# Minibinder design against Protein D2

The target was Protein D2 from Ascidiacea, the sea squirts, and the sequence used may represent just one domain of it.

Target sequence: MESAWSKNELDQVEDCPKEQANVKFNDFHLNEIGQITTPTVVQNEPTVTWTTENGKLYSIFMTDPDAPSRAEPKFREWYHWGVINIPGTNIKEGQVVAEYVGAGPPEGTGLHRYVFLVYEQNEKVETSDKIGMVMKGRDTQKIQDIAKKYKLGCLVAAACFQAQYDDYVPLLYAKFQ

Starting minibinder: MSKAFVIFRSAARLAVGMLDNEEIRKAYRKAQRLLFEEGPDESESEEVIESAEKLLEVVERNR

The site centred on a helical stretch of the target bearing Pro170, Leu171, Tyr173 and Ala174, flanked by loops carrying Lys74, Pro106, Glu107, Met135 and Phe176. The 63-residue binder faced it with two helices and adjoining loops. Below, residues numbered above 63 belong to the target and all others to the binder.

All structures and binding effects described here were inferred by computation rather than observed.

## Trial 1: Q32L

With Q32L, predicted binding went down sharply from that of the starting design. Gln32, on the binder's second helix, had rested against the target's Pro106, Glu107 and Tyr173 and hydrogen-bonded to the Glu107 backbone. Leucine cannot make that bond, which may have mattered here, but the variant could not be placed reliably.

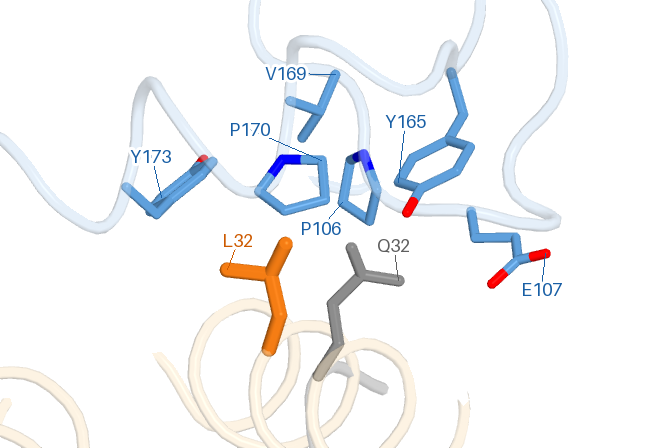
Q32L near the target's Pro106, Glu107 and Tyr173, with the old side chain gray, the new one orange and target residues blue. The close-ups each come from a single predicted structure, whose polar contacts are dashed; only those that persist from model to model count as bonds in the text.

## Trial 2: R29Y

R29Y was likely a large setback. Arg29, also on the second helix, had formed a salt bridge with the target's Glu107. Tyrosine offers that acid no positive charge, a plausible reason why no dependable model of the complex emerged.

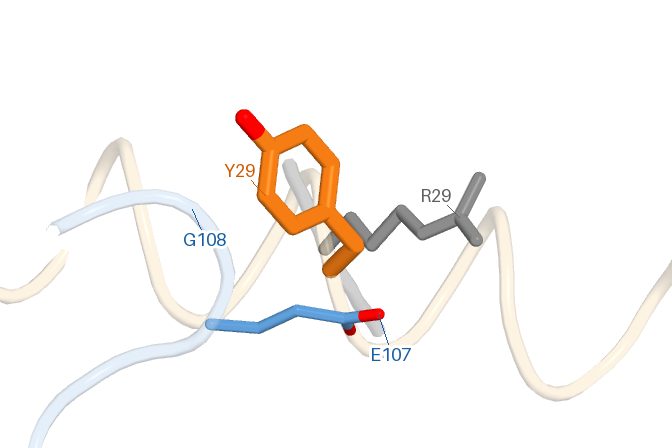
R29Y beside the target's Glu107 and Gly108.

## Trial 3: F36Q

Binding-wise, the F36Q variant was predicted to be severely impaired. Phe36, late in the second helix, had lain against the target's Pro106 and Tyr173. A flexible, polar glutamine presumably suited these rings poorly, and the binder's position became uncertain.

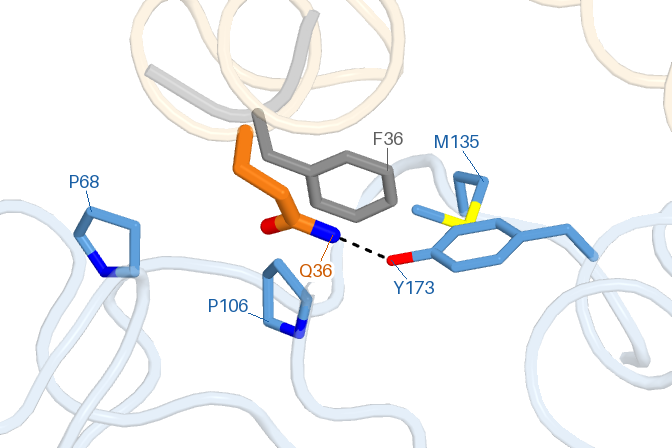
F36Q among the target's Pro68, Pro106, Met135 and Tyr173.

## Trial 4: L19Q and Y28F

For the variant with L19Q and Y28F, binding probably deteriorated. Leu19, in the loop between the helices, had touched the target's Pro170, whereas Gln19 only grazed Asp167 and Leu171. On the second helix, Phe28 kept Pro170 but exchanged Tyr173 for Tyr165. The first helix gained some contacts, while Gln32 lost its hold on Glu107. Neither substitution could be blamed individually.

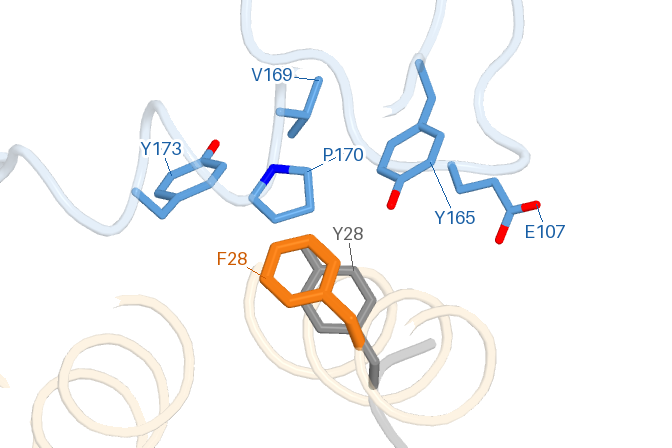
Y28F near the target's Tyr165, Pro170 and Tyr173.

## Trial 5: F8L and Q32L

Combining F8L with Q32L sent predicted binding far down. Phe8, on the first helix, and Gln32 had both touched the target's Tyr173, and the variant gave no trustworthy arrangement to inspect. Q32L alone had done similar damage, so little could be learned about Leu8.

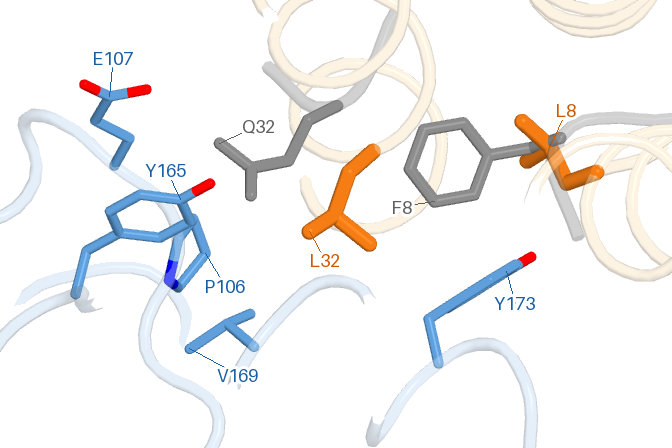
F8L and Q32L with the target's Pro106, Glu107 and Tyr173.

## Trial 6: L19Q and F36W

L19Q with F36W was likely an improvement. Trp36 retained the contacts with the target's Pro106 and Tyr173, reached Pro68, Phe75, Trp78 and Met135, and hydrogen-bonded to Tyr173. Its larger ring, with an NH donor, appeared well matched to this hydrophobic pocket, though the trial did not separate the substitutions.

Gln19 moved from Pro170 to Asp167, with which the binder's Arg25 now formed a salt bridge. Both substitutions were carried forward into the best design so far.

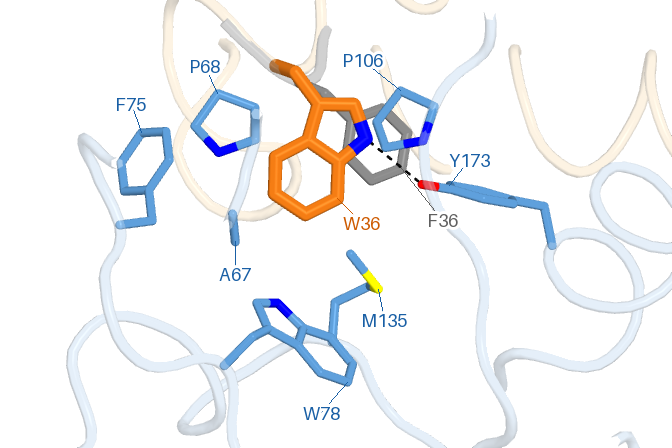
F36W among the target's Pro68, Phe75, Trp78, Pro106, Met135 and Tyr173.

## Trial 7: F5V and W36F

The variant carrying F5V and W36F was predicted to bind far more weakly. Phe5, on the first helix, had spanned the target's Met135, Tyr173 and Phe176, while Trp36 occupied the neighbouring pocket. Shrinking both probably removed too much hydrophobic surface, although the complex was too uncertain to show it.

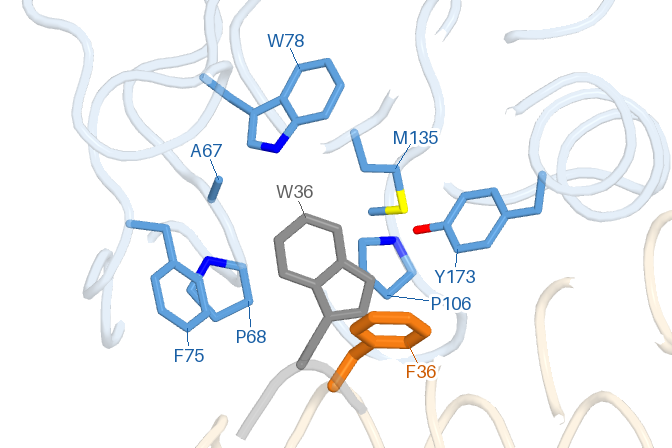
W36F with the target's Pro68, Phe75, Trp78, Met135 and Tyr173.

## Trial 8: E38K and G39A

With E38K and G39A, where the second helix ends, binding probably deteriorated greatly. Position 38 remained marginal, with lysine just brushing the target's Lys74. Ala39 gained a backbone hydrogen bond to Lys74 and firmer contact with Phe75, but the binder's Pro40 and Asp41 left Met135 and Lys136. Losing glycine's flexibility may have displaced the loop, and a positive charge near Lys74 may also have hurt.

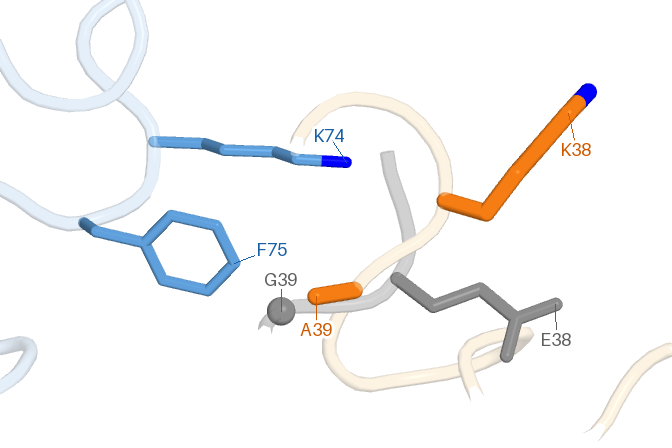
E38K and G39A beside the target's Lys74 and Phe75.

## Trial 9: R9Y

Predicted binding went down with R9Y. Arg9, on the first helix, had touched the target's Ala174 and hydrogen-bonded to the Phe176 backbone. Tyr9 lay against Pro170 and Tyr173 instead, and the binder's Arg13 lost its bonds to the Ala174 and Phe176 backbone. The new ring contacts apparently did not repay those losses.

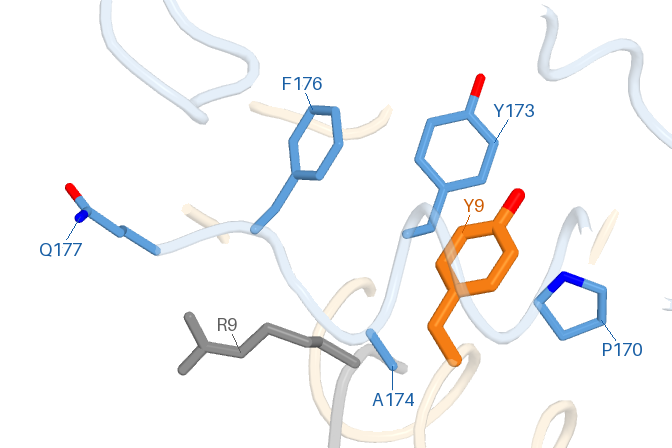
R9Y near the target's Pro170, Tyr173, Ala174 and Phe176.

## Trial 10: P40R

P40R was likely a major setback. Pro40, in the loop after the second helix, had sat against the target's Met135. A long, charged arginine may have sacrificed both that nonpolar contact and the loop's rigidity, but no reliable placement was found.

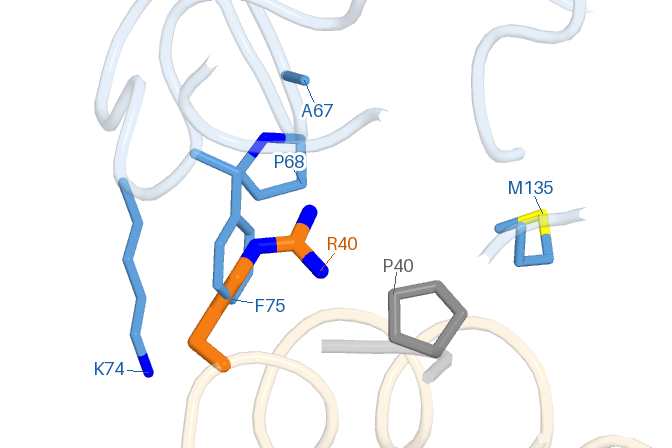
P40R laid onto the earlier design's pose, near the target's Lys74, Phe75 and Met135.

## Trial 11: F5I

In binding terms, the F5I variant was computed to be heavily impaired. Where Phe5 had met the target's Met135, Tyr173 and Phe176, isoleucine only skimmed Met135, and the binder's Trp36 also stopped resting against Tyr173. Hydrophobicity alone seemed insufficient without the reach of a flat ring, consistent with the earlier valine variant.

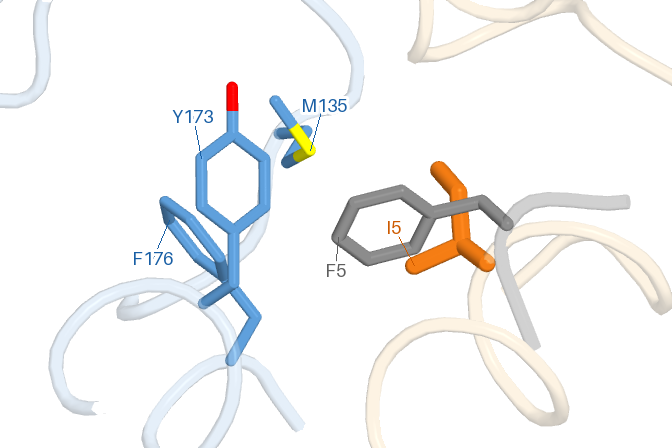
F5I facing the target's Met135, Tyr173 and Phe176.

## Trial 12: R13Q and D41Y

For R13Q with D41Y, binding probably worsened considerably. On the first helix, Gln13 kept the hydrogen bond to the target's Ala174 backbone but lost the one to Phe176. In the loop, Tyr41 left Lys136 for Met135, while the binder's Pro40 shifted from Met135 to Phe75. The salt bridge from Arg25 to Asp167 also disappeared. Either substitution could have been responsible.

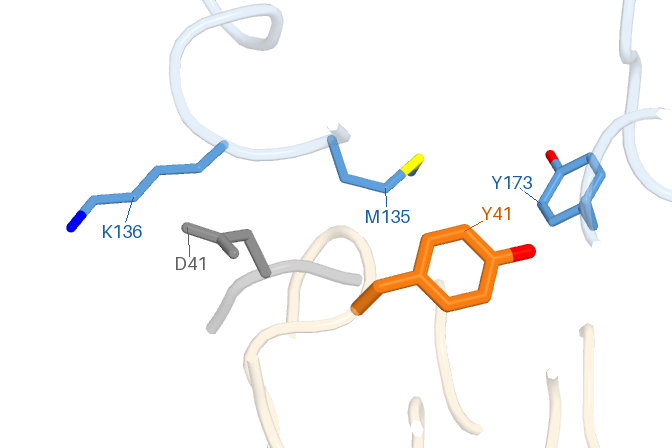
D41Y near the target's Met135, Lys136 and Tyr173.

## Trial 13: Y28F

With Y28F alone, predicted binding went up markedly, and the substitution was kept. Tyr28 had been lying against the target's Tyr165 and Pro170, whereas Phe28 met Pro170 and Tyr173. The binder's Ala12 and Gln32 also gained interactions with Tyr173, although Trp36 lost some contact with it. Removing the hydroxyl may have let the ring settle into a largely nonpolar patch.

This design differed from the weaker variant of trial 4 only in having Trp36, so the benefit of Phe28 seemed to depend on that tryptophan.

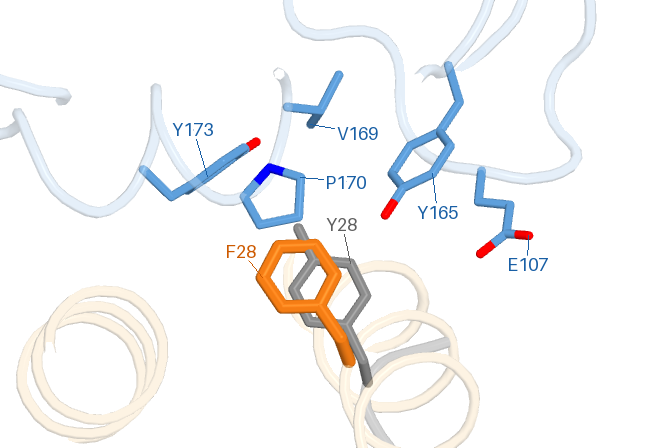
Y28F alongside the target's Tyr165, Val169, Pro170 and Tyr173.

## Trial 14: Q32L

Q32L, made on the best design so far, was likely a wash and was not retained. Leu32 gave up hydrogen bonds to the target's Tyr173 and Glu107 backbone in return for nonpolar contact with Tyr173, while staying against Pro106. Unlike the starting design, this one tolerated the exchange, perhaps because Trp36 and Phe28 now anchored the helix.

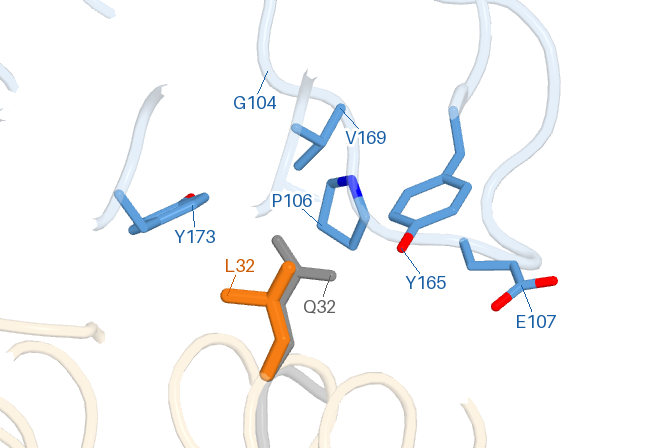
Q32L near the target's Pro106, Glu107 and Tyr173.

## Trial 15: A12L and R13D

Binding-wise, the variant with A12L and R13D was predicted to be badly impaired. On the first helix, Ala12 had fitted against the target's Tyr173 and Ala174, and the bulkier leucine met Pro170 and Tyr173 instead. Asp13 scarcely reached Ala174 and lost both of arginine's backbone bonds, while the binder's Arg9 lost its bond to Gln177. Aspartate cannot donate to backbone carbonyls, but crowding by leucine may also have contributed.

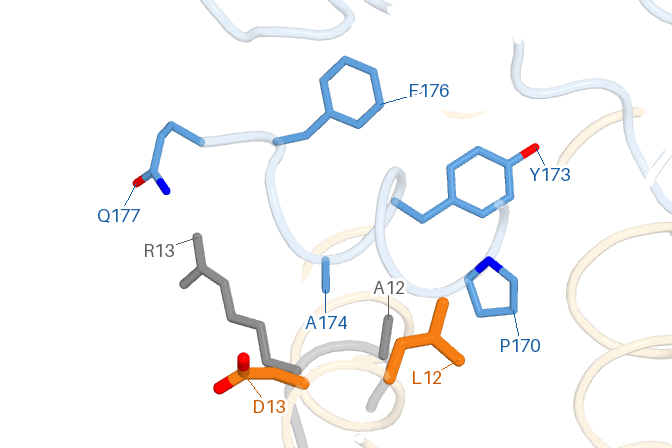
A12L and R13D with the target's Pro170, Tyr173, Ala174 and Phe176.

## Trial 16: Q19P and E38Y

With Q19P and E38Y, binding probably declined. Gln19 had touched the target's Asp167 and Leu171, but proline made no lasting contact, and the binder's Arg25 lost its salt bridge to Asp167. Tyr38, like the glutamate before it, only brushed Phe75. The contacts suggested a disturbed loop around position 19, without isolating that cause.

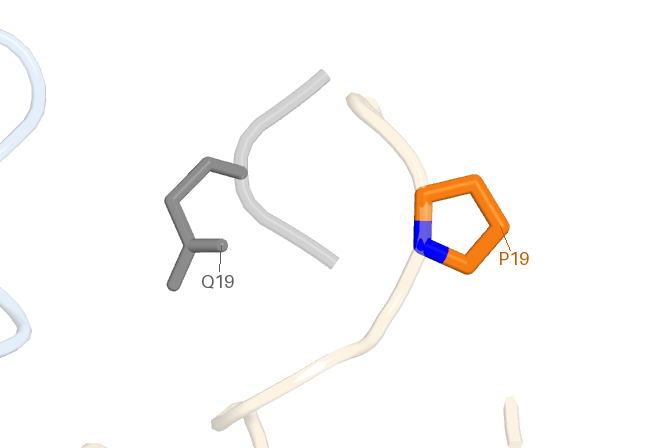
Q19P with the old binder laid onto the new pose and no target residue close enough to be drawn.

## Trial 17: F8L and Q32L

Predicted binding went up with F8L and Q32L, and both were kept. Leu8 preserved the contact with the target's Tyr173, while Leu32 again replaced hydrogen bonds with nonpolar contact at Pro106 and Tyr173. The binder's Arg29 gained Tyr165, and Arg9 lost its bond to Phe176.

Since Q32L alone had been neutral in this background, Leu8 appeared to supply the gain, at least alongside Leu32. The contacts did not clearly explain why. The same pair had fared very poorly in the starting design.

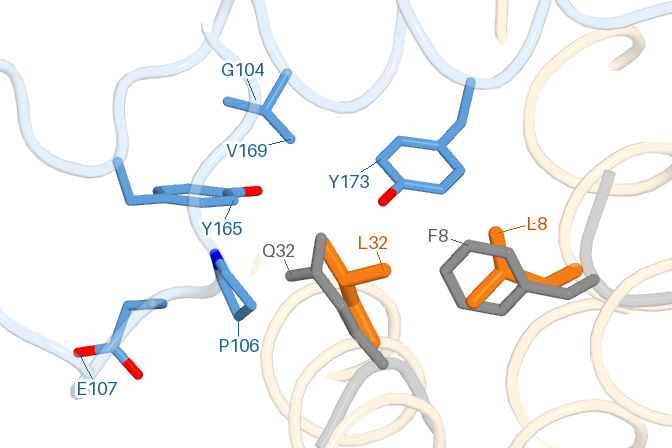
F8L and Q32L near the target's Pro106, Tyr165, Val169 and Tyr173.

## Trial 18: F28L

F28L was likely a severe setback. Phe28 had by now spread across the target's Tyr165, Val169, Pro170 and Tyr173. Leucine retained only Pro170, and the binder's Leu32 came away from Pro106. The smaller side chain seemed unable to cover this broad patch.

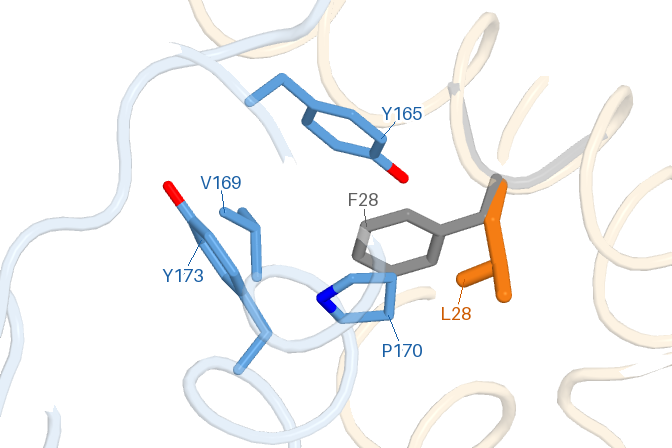
F28L facing the target's Tyr165, Val169, Pro170 and Tyr173.

## Trial 19: R13E and R29H

The variant with R13E and R29H was predicted to be greatly impaired in binding. Glu13 still touched the target's Ala174 but made neither backbone hydrogen bond. Arg29 had contacted Glu107 and Tyr165 and formed a salt bridge with Asp167, whereas histidine made only a bond to the Glu107 backbone. Both losses were plausible causes.

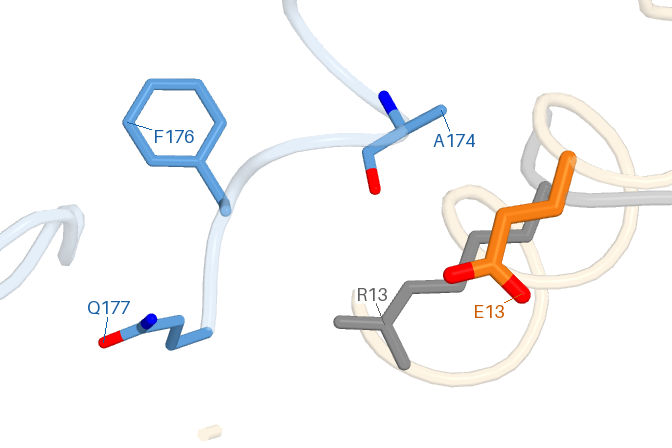
R13E near the target's Ala174, Phe176 and Gln177.

## What the predictions favor

The best design overall came from trial 17 and carried F8L, L19Q, Y28F, Q32L and F36W. Its interface was modelled with confidence, and it was predicted to bind far better than the starting design.

Final sequence: MSKAFVILRSAARLAVGMQDNEEIRKAFRKALRLLWEEGPDESESEEVIESAEKLLEVVERNR

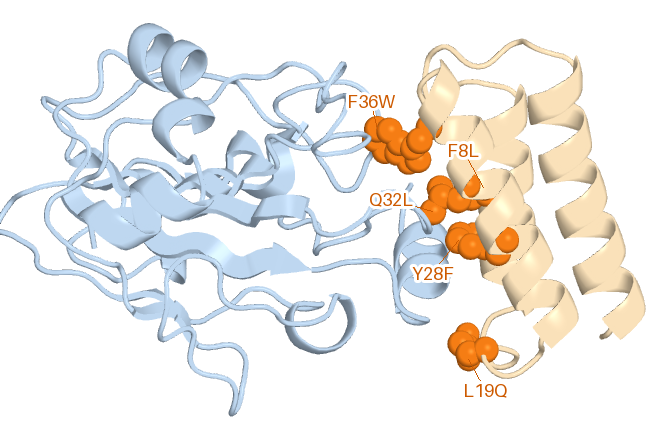
The final complex, with the target pale blue, the binder pale orange and side chains that differ from the start as orange spheres.

The predictions favored a hydrophobic core around the target's Tyr173. Phe5 bridged Met135 and Phe176, Phe28 covered the patch by Pro170, and Trp36 filled the pocket by Phe75 and Trp78. Leucines at 8 and 32 suited the core only in the design that already had Gln19, Phe28 and Trp36.

Around the edge, the models favored arginines at 9 and 13 to donate hydrogen bonds to the target's backbone from Ala174 to Gln177, and at 25 and 29 to pair with Asp167. Pro40 was best left against Met135. The changes to avoid were smaller side chains at the aromatic anchors and the loss of Arg9 or Arg29. Replacing Arg13, enlarging Ala12 and altering Gly39 also looked unfavorable, though each was tested only alongside another substitution.